Client: The target is a DUF1877 family protein from Sinimarinibacterium.

Target sequence: MIGYDFRLHAGRSMLQGVEYVELQAGAFAQQYWKDDSRYVQASAFALIDRPLREASDYEDVHSTVTLAGEAVKRCCDAWRAAARRIEAGEVLTAVRALGVAHLPLIDGEIGLQAPQVIALLDGLADYFEQAAQTKSACTVVGL

Starting binder: MKKFNLKKYKERVEEIKKKLYEYGPSEFFEIVDKINIDSEEDIFPLLKNLLKMVYSLQDYEEDEEIRKIKKEIEDLVLDLLELQ

Backbone model:
Amino acid sequence: MIGYDFRLHAGRSMLQGVEYVELQAGAFAQQYWKDDSRYVQASAFALIDRPLREASDYEDVHSTVTLAGEAVKRCCDAWRAAARRIEAGEVLTAVRALGVAHLPLIDGEIGLQAPQVIALLDGLADYFEQAAQTKSACTVVGL
Amino acid sequence: MKKFNLKKYKERVEEIKKKLYEYGPSEFFEIVDKINIDSEEDIFPLLKNLLKMVYSLQDYEEDEEIRKIKKEIEDLVLDLLELQ
């Protein structure tokens, strides 16, 4: 598969295949693909997961972690800051903050899809904050 | 909700495992060994292992047999998600 899908999907009906990281509001429900979940293509999520790795025990797309309190805030602040840097044309700085260091041309790919990446980063931060406010936590469910 | 038919799902799982052992990379056989269902309580662990297998196979999609197996696994995952 060529190309990254940087969309934050709100429903499973639009998904292509099953290779998605799932976001659940609250503690892990011990269930995959809940109705109110959000989904990000796993290969795209791997490109932007450094804030999550720094705020929690998250290691990679196979990890399942639950974040609450200040961990949510730190993660959301980092994603939003990266989004603002991409808006300002500071794509390389944003890529370093997002944790993508070793894939050739990834700063070009993020630059080419800048509106989608910005929307994804802001959408992730919004979902994490809403989940923490309404359900006390947000869970990232790995593959 | 679909009626759970253990025998049918067990047969489907065994057919997928046969294909994975025949066509799949041997470094994934430890994952294949964990793909089992013996009761309805195994649906969640089965989903976990099937999802891990699909992700592991993504780098082998140039092989037509791998693409076919991956599609069969994806269809099984989608059916199992409806049973939760």

Consultant: Every structure and binding outcome we discuss is a computed prediction, not a measurement.

Client: The first candidate is V54A/L78Y. Binder V54, in helix 3, rests against target V18 and E19, and L78, in helix 4, against V18. Would this be expected to raise or lower binding?

Consultant: Raise it, most likely, so both substitutions carry forward. A54 only grazes the target, while Y78 keeps target V18, reaches W33 and hydrogen-bonds to the G17 backbone. Binder Y55 also gains target E19. Tyrosine's ring and hydroxyl plausibly suit this site, though neither substitution is tested alone.

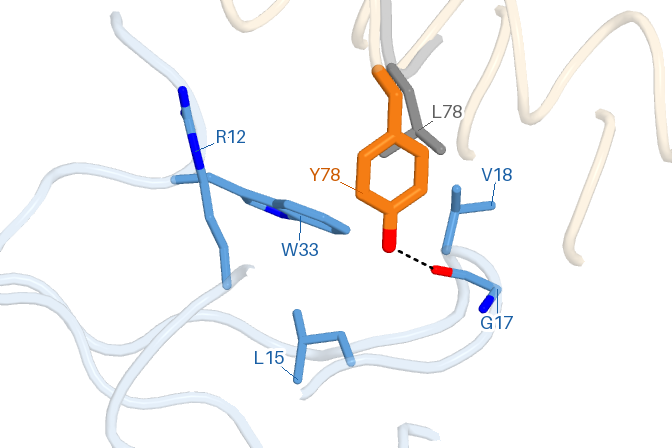
L78Y near target G17, V18 and W33, with the old side chain gray, the new one orange and target residues blue. The close-ups each come from a single predicted structure, whose polar contacts are dashed; a bond that most other predictions lack is treated as absent in the text.

Client: The binder's terminal Q84 touches target Q31 and Y32 and hydrogen-bonds to the Y32 backbone. What happens with Q84N?

Consultant: Binding probably deteriorates sharply. N84 keeps that bond and target Q31 but stops nestling against Y32, and binder E82 loses its salt bridge to target R12. Asparagine may be too short to pack and bond at once.

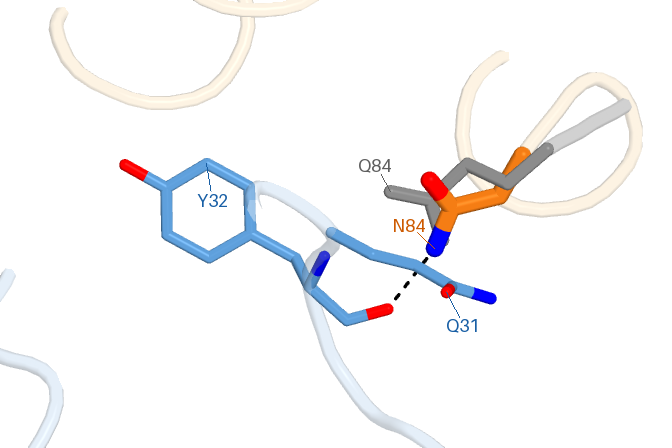
Q84N beside target Q31 and Y32.

Client: Binder L51, in helix 3, contacts target V18 and Y32, while K70, in helix 4, forms a salt bridge with target E19. Would L51V/K70P help or hurt?

Consultant: It is predicted to hurt badly, and no reliable bound arrangement emerges. Valine shortens a hydrophobic contact, while proline removes a charge and can disrupt a helix. Either could be responsible.

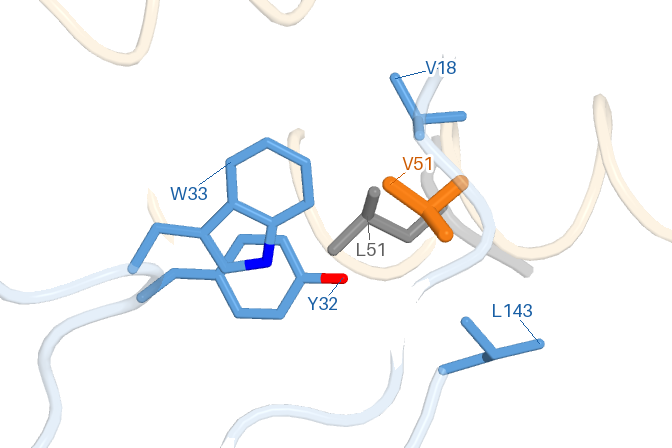
L51V among target V18, Y32, W33 and L143.

Client: Binder L47, in helix 3, leans on target Y32. Would you expect L47I to destabilise the complex?

Consultant: No, stability likely stays the same, and L47 remains. Isoleucine meets the same ring, suggesting that either hydrophobic shape serves.

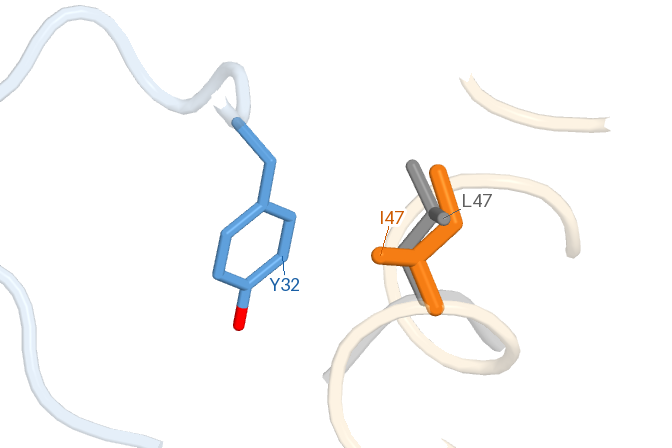
L47I beside target Y32.

Client: Binder Q58, in helix 3, skims target E19 and S43. Binder E74, in helix 4, touches target G17 and V18, near the similarly charged E19. Is Q58E/E74D expected to bind less or more avidly than the best design so far?

Consultant: About equally avidly, by prediction, so neither is kept. E58 brushes target S43, and D74 retains V18 but loses G17. Aspartate remains close to target E19, so any repulsion presumably persists.

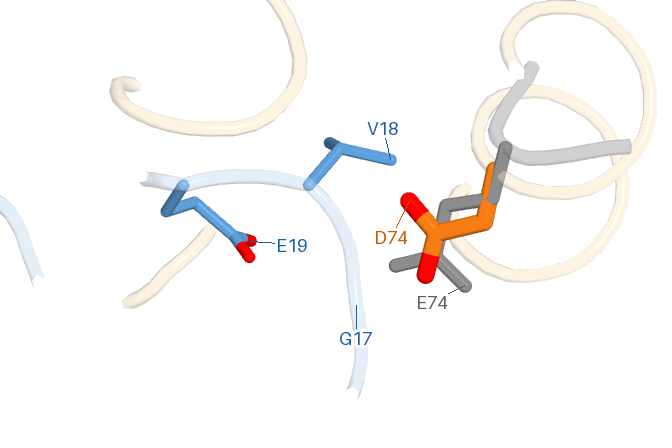
E74D near target G17, V18 and E19.

Client: Does K70Y, replacing the lysine paired with target E19, damage the interface?

Consultant: Yes, binding likely suffers. Tyrosine touches and hydrogen-bonds to target E19, and the binder's acidic E61 and E74 no longer sit near that residue. Apparently this does not make up for the lost salt bridge.

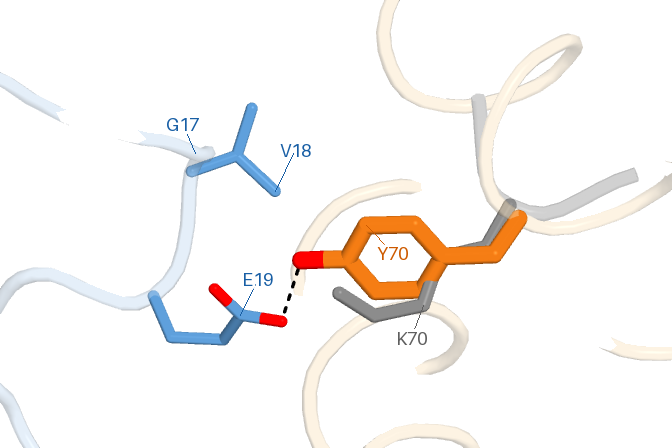
K70Y with target G17, V18 and E19.

Client: Binder K48, in helix 3, lies against target Y32. Is K48N predicted to raise or lower binding?

Consultant: Lower it, most likely. Yet N48 keeps that contact and adds a hydrogen bond to target Y32, while binder K52 gains target L143. The contacts don't explain the decline.

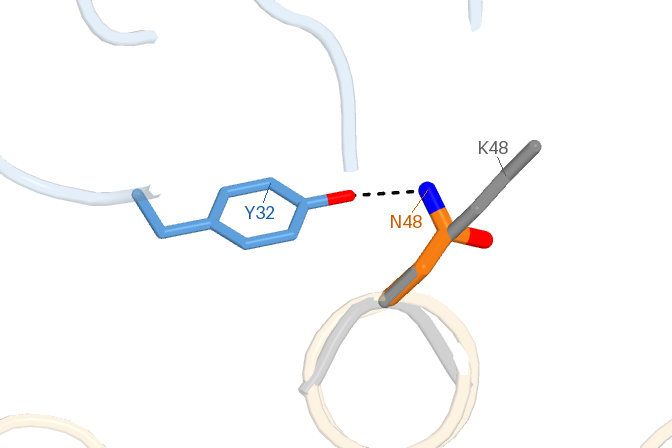
K48N beside target Y32.

Client: In binder helix 4, L81 contacts target Y32 and W33, and E82 pairs with target R12. What happens when the binder carries L81I/E82D?

Consultant: Binding probably improves, making this candidate the best design so far. I81 holds both aromatic residues and adds target R12, while D82 preserves the salt bridge. The same chemistry in different shapes may fit more snugly, but the credit belongs to the pair.

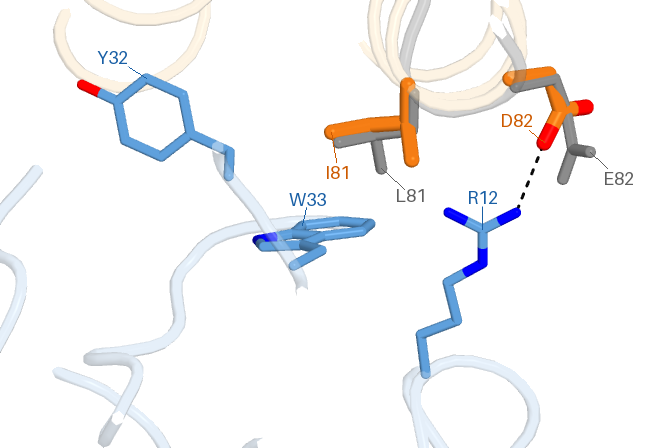
L81I/E82D with target R12, Y32 and W33.

Client: Would L51R, replacing the leucine against target V18 and Y32, help or hurt?

Consultant: Hurt, and greatly, the predictions say. R51 keeps those contacts, touches target L143 and hydrogen-bonds to the backbone of V18 and Y20, while binder I81 loses target R12. Burying a charge among hydrophobic residues probably costs more than those bonds return.

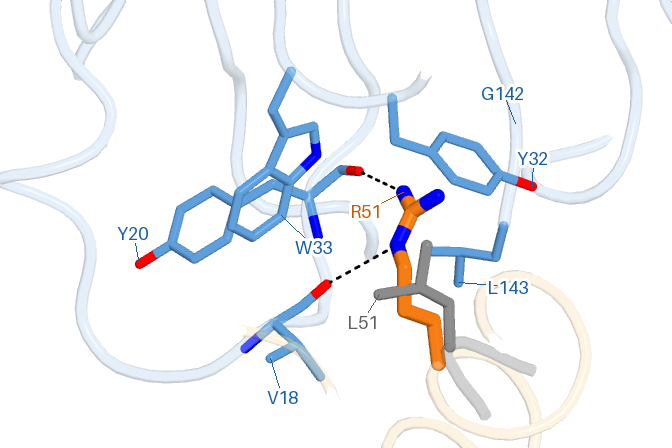
L51R among target V18, Y20, Y32 and L143.

Client: Binder Q58 only skims target E19 and S43. Would you expect Q58R to destabilise the complex?

Consultant: No, the complex is likely stabilised, and R58 joins the best design so far. It touches the same residues just as lightly, and binder I81 loses target R12, so direct contacts don't explain the gain. Longer-range attraction to target E19 is possible, although the opposite charge brings no evident penalty in Q58E/E74D.

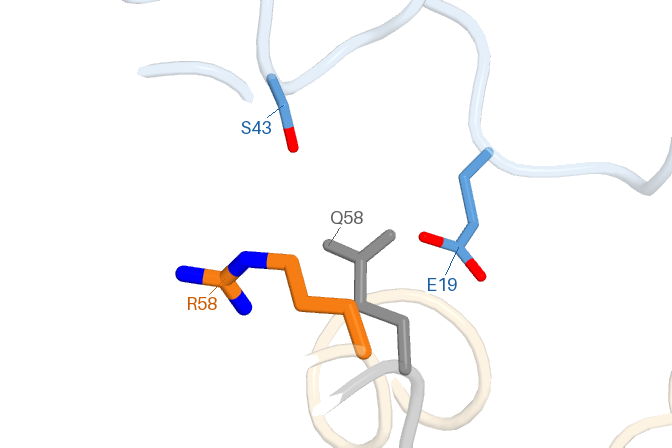
Q58R near target E19 and S43.

Client: L47E/K70R changes the leucine on target Y32 and the lysine paired with target E19. Is this candidate predicted to bind less or more avidly?

Consultant: Far less avidly, as modelled. R70 keeps the salt bridge, but E47 finds no lasting contact, and binder K48 shifts from target Y32 to G142 and L143. Losing the hydrophobic side chain at 47 seems the likelier cause, though it isn't isolated.

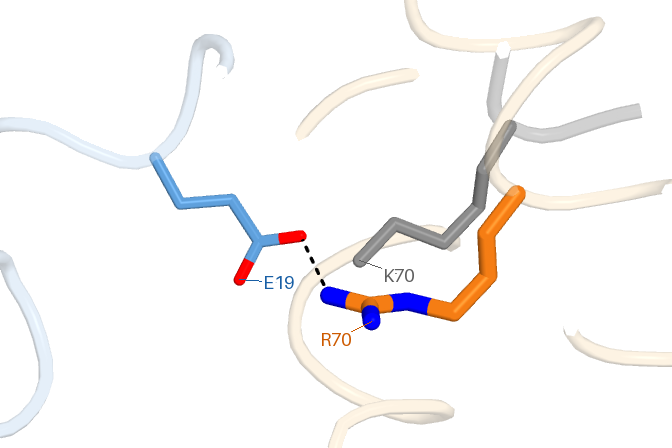
K70R beside target E19.

Client: In the best design so far, Q84 still touches target Q31 and Y32 and bonds to the Y32 backbone. Does Q84N damage this version of the interface?

Consultant: Yes, binding likely suffers. N84 loses the hydrogen bond and target Q31, and scarcely reaches Y32. Again, glutamine's extra length appears useful.

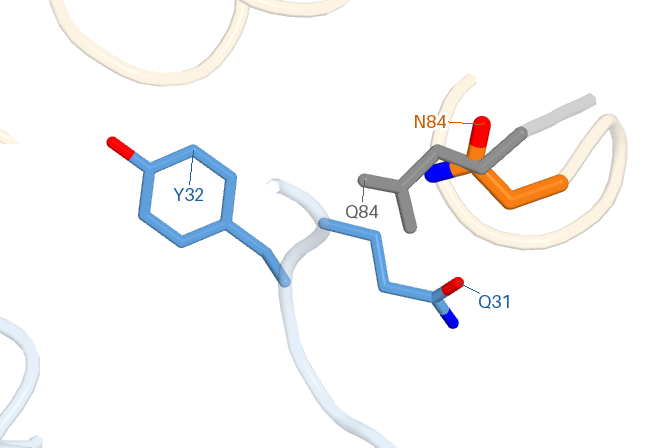
Q84N with target Q31 and Y32.

Client: Binder V77, in helix 4, sits against target V18, and D82 pairs with target R12. Would V77E/D82E be expected to raise or lower binding?

Consultant: Lower it steeply, most likely, with no dependable placement of the binder. Glutamate at 82 forms the salt bridge in earlier designs, so suspicion falls on V77E, which would press a charge against hydrophobic target V18.

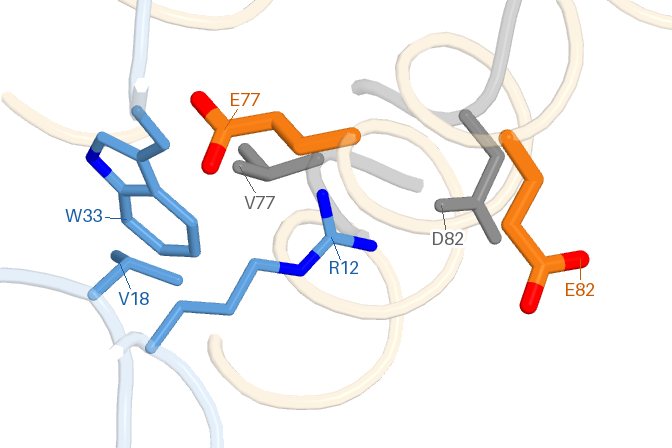
V77E/D82E overlaid on the earlier design's pose, with target R12, V18 and W33.

Client: Binder F44, in helix 3, contacts target F28, Q30 and Y32. What happens with F44I?

Consultant: Binding probably stays level, and F44 is retained. Isoleucine keeps only target Y32, which suggests that the ring's other contacts contribute little.

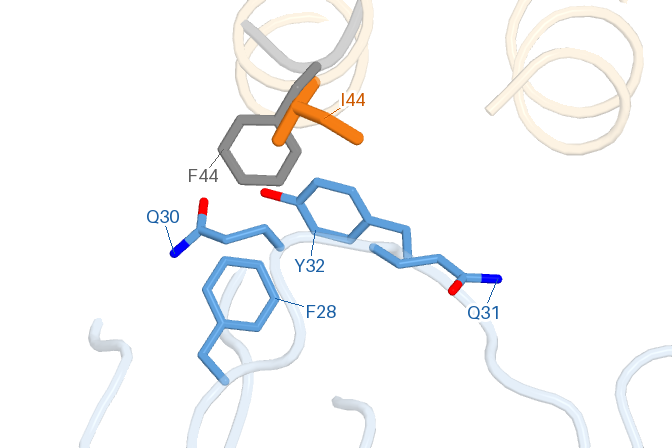
F44I near target F28, Q30, Q31 and Y32.

Client: Binder E74 lies against target G17 and V18, close to E19. Would E74S help or hurt?

Consultant: Neither, really, in the predictions, so E74 stays. Serine hardly reaches target G17 and V18, and binder Y55 loses target E19. Relief from charge repulsion may offset the lost packing, or the position may simply matter little.

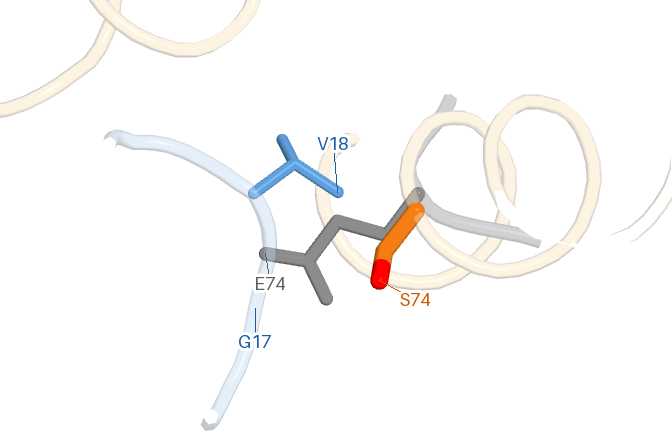
E74S beside target G17 and V18.

Client: In binder helix 3, K48 touches target Y32, and Y55 spans target E19, A42, V61, H62 and L143. Would you expect K48Y/Y55P to destabilise the complex?

Consultant: Yes, it is likely destabilised severely. Y48 still meets target Y32, but P55 keeps only E19. Binder L51 and K52 lose target L143 and H62 respectively, although R58 gains a salt bridge to target E19. Proline probably empties the tyrosine's site and strains the helix, but K48Y may contribute too.

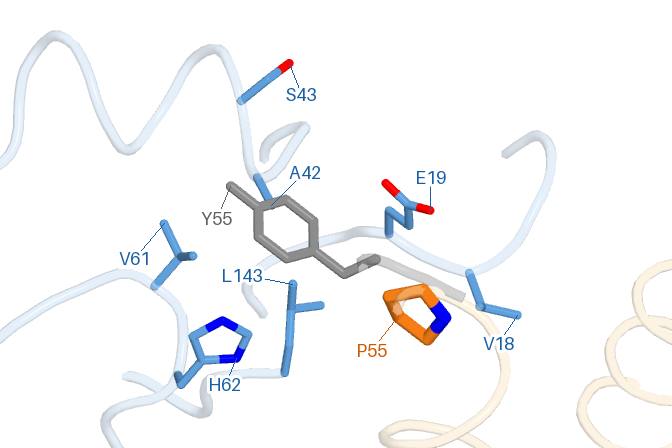
Y55P among target E19, A42, V61, H62 and L143.

Client: Binder L47 and K48 both rest on target Y32. Is L47Y/K48L expected to bind less or more avidly than the best design so far?

Consultant: Much less avidly, by prediction. Y47 contacts target Y32 and W33 and hydrogen-bonds to W33, but L48 leaves Y32 and merely brushes G142 and L143. Binder L51 also loses target Y32, and Q84 loses target Q31. Together the substitutions seem to upset the fit around this target loop.

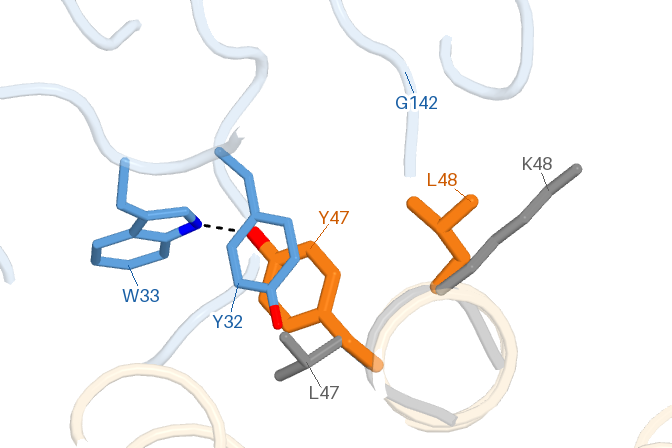
L47Y/K48L with target Y32, W33 and G142.

Client: Binder F44 touches target F28, Q30 and Y32, and I81 touches target Y32 and W33. Does F44L/I81E damage the interface?

Consultant: Yes, binding likely suffers heavily, and the modelled complex is too uncertain to read contacts from. Since position 44 tolerates isoleucine, the likelier culprit is the charge that E81 brings to the target's aromatic rings, though neither substitution is tested alone.

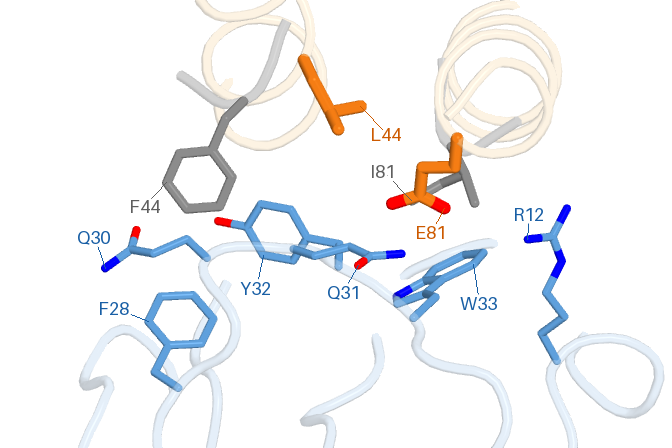
F44L/I81E overlaid on the earlier design's pose, with target R12, F28, Y32 and W33.

Client: Which design is best overall?

Consultant: The one carrying V54A/Q58R/L78Y/L81I/E82D. It is predicted to bind far better than the starting binder, with a confidently modelled interface.

Final sequence: MKKFNLKKYKERVEEIKKKLYEYGPSEFFEIVDKINIDSEEDIFPLLKNLLKMAYSLRDYEEDEEIRKIKKEIEDLVYDLIDLQ

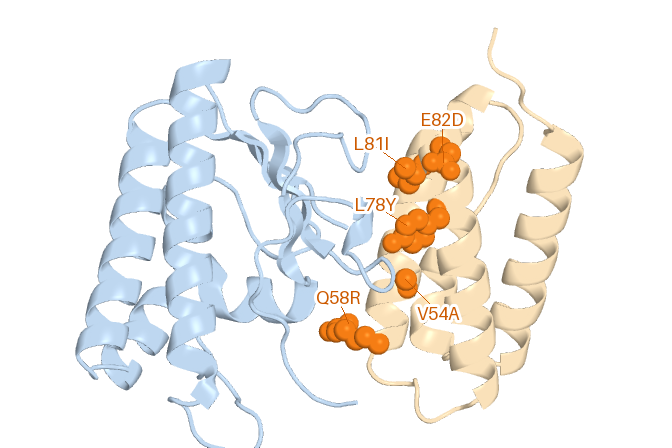
The whole final complex, with the target pale blue, the binder pale orange and side chains that differ from the start as orange spheres.

Client: What does this target want from a binder?

Consultant: The predictions favor a largely hydrophobic face on helices 3 and 4, covering target V18, Y32, W33 and L143. On the binder, that means leucine or isoleucine at 47, leucine at 51, valine at 77 and isoleucine at 81, the last adopted together with D82. They also favor tyrosine at 55, reaching target A42, V61 and H62, and at 78, adopted with A54, where it can both pack and bond to the target backbone.

Around that face, they favor a positive residue at 70 for target E19, an acid at 82 for target R12, arginine at 58, and the longer K48 and Q84 over asparagine. Binder positions 44 and 74 appear more forgiving.

They disfavor charge at 51 and, judging from paired substitutions, acids at 47, 77 or 81, proline within these helices, and Y47 combined with L48. A new hydrogen bond is not enough to justify a substitution, since several candidates gain one and are still predicted to bind less well.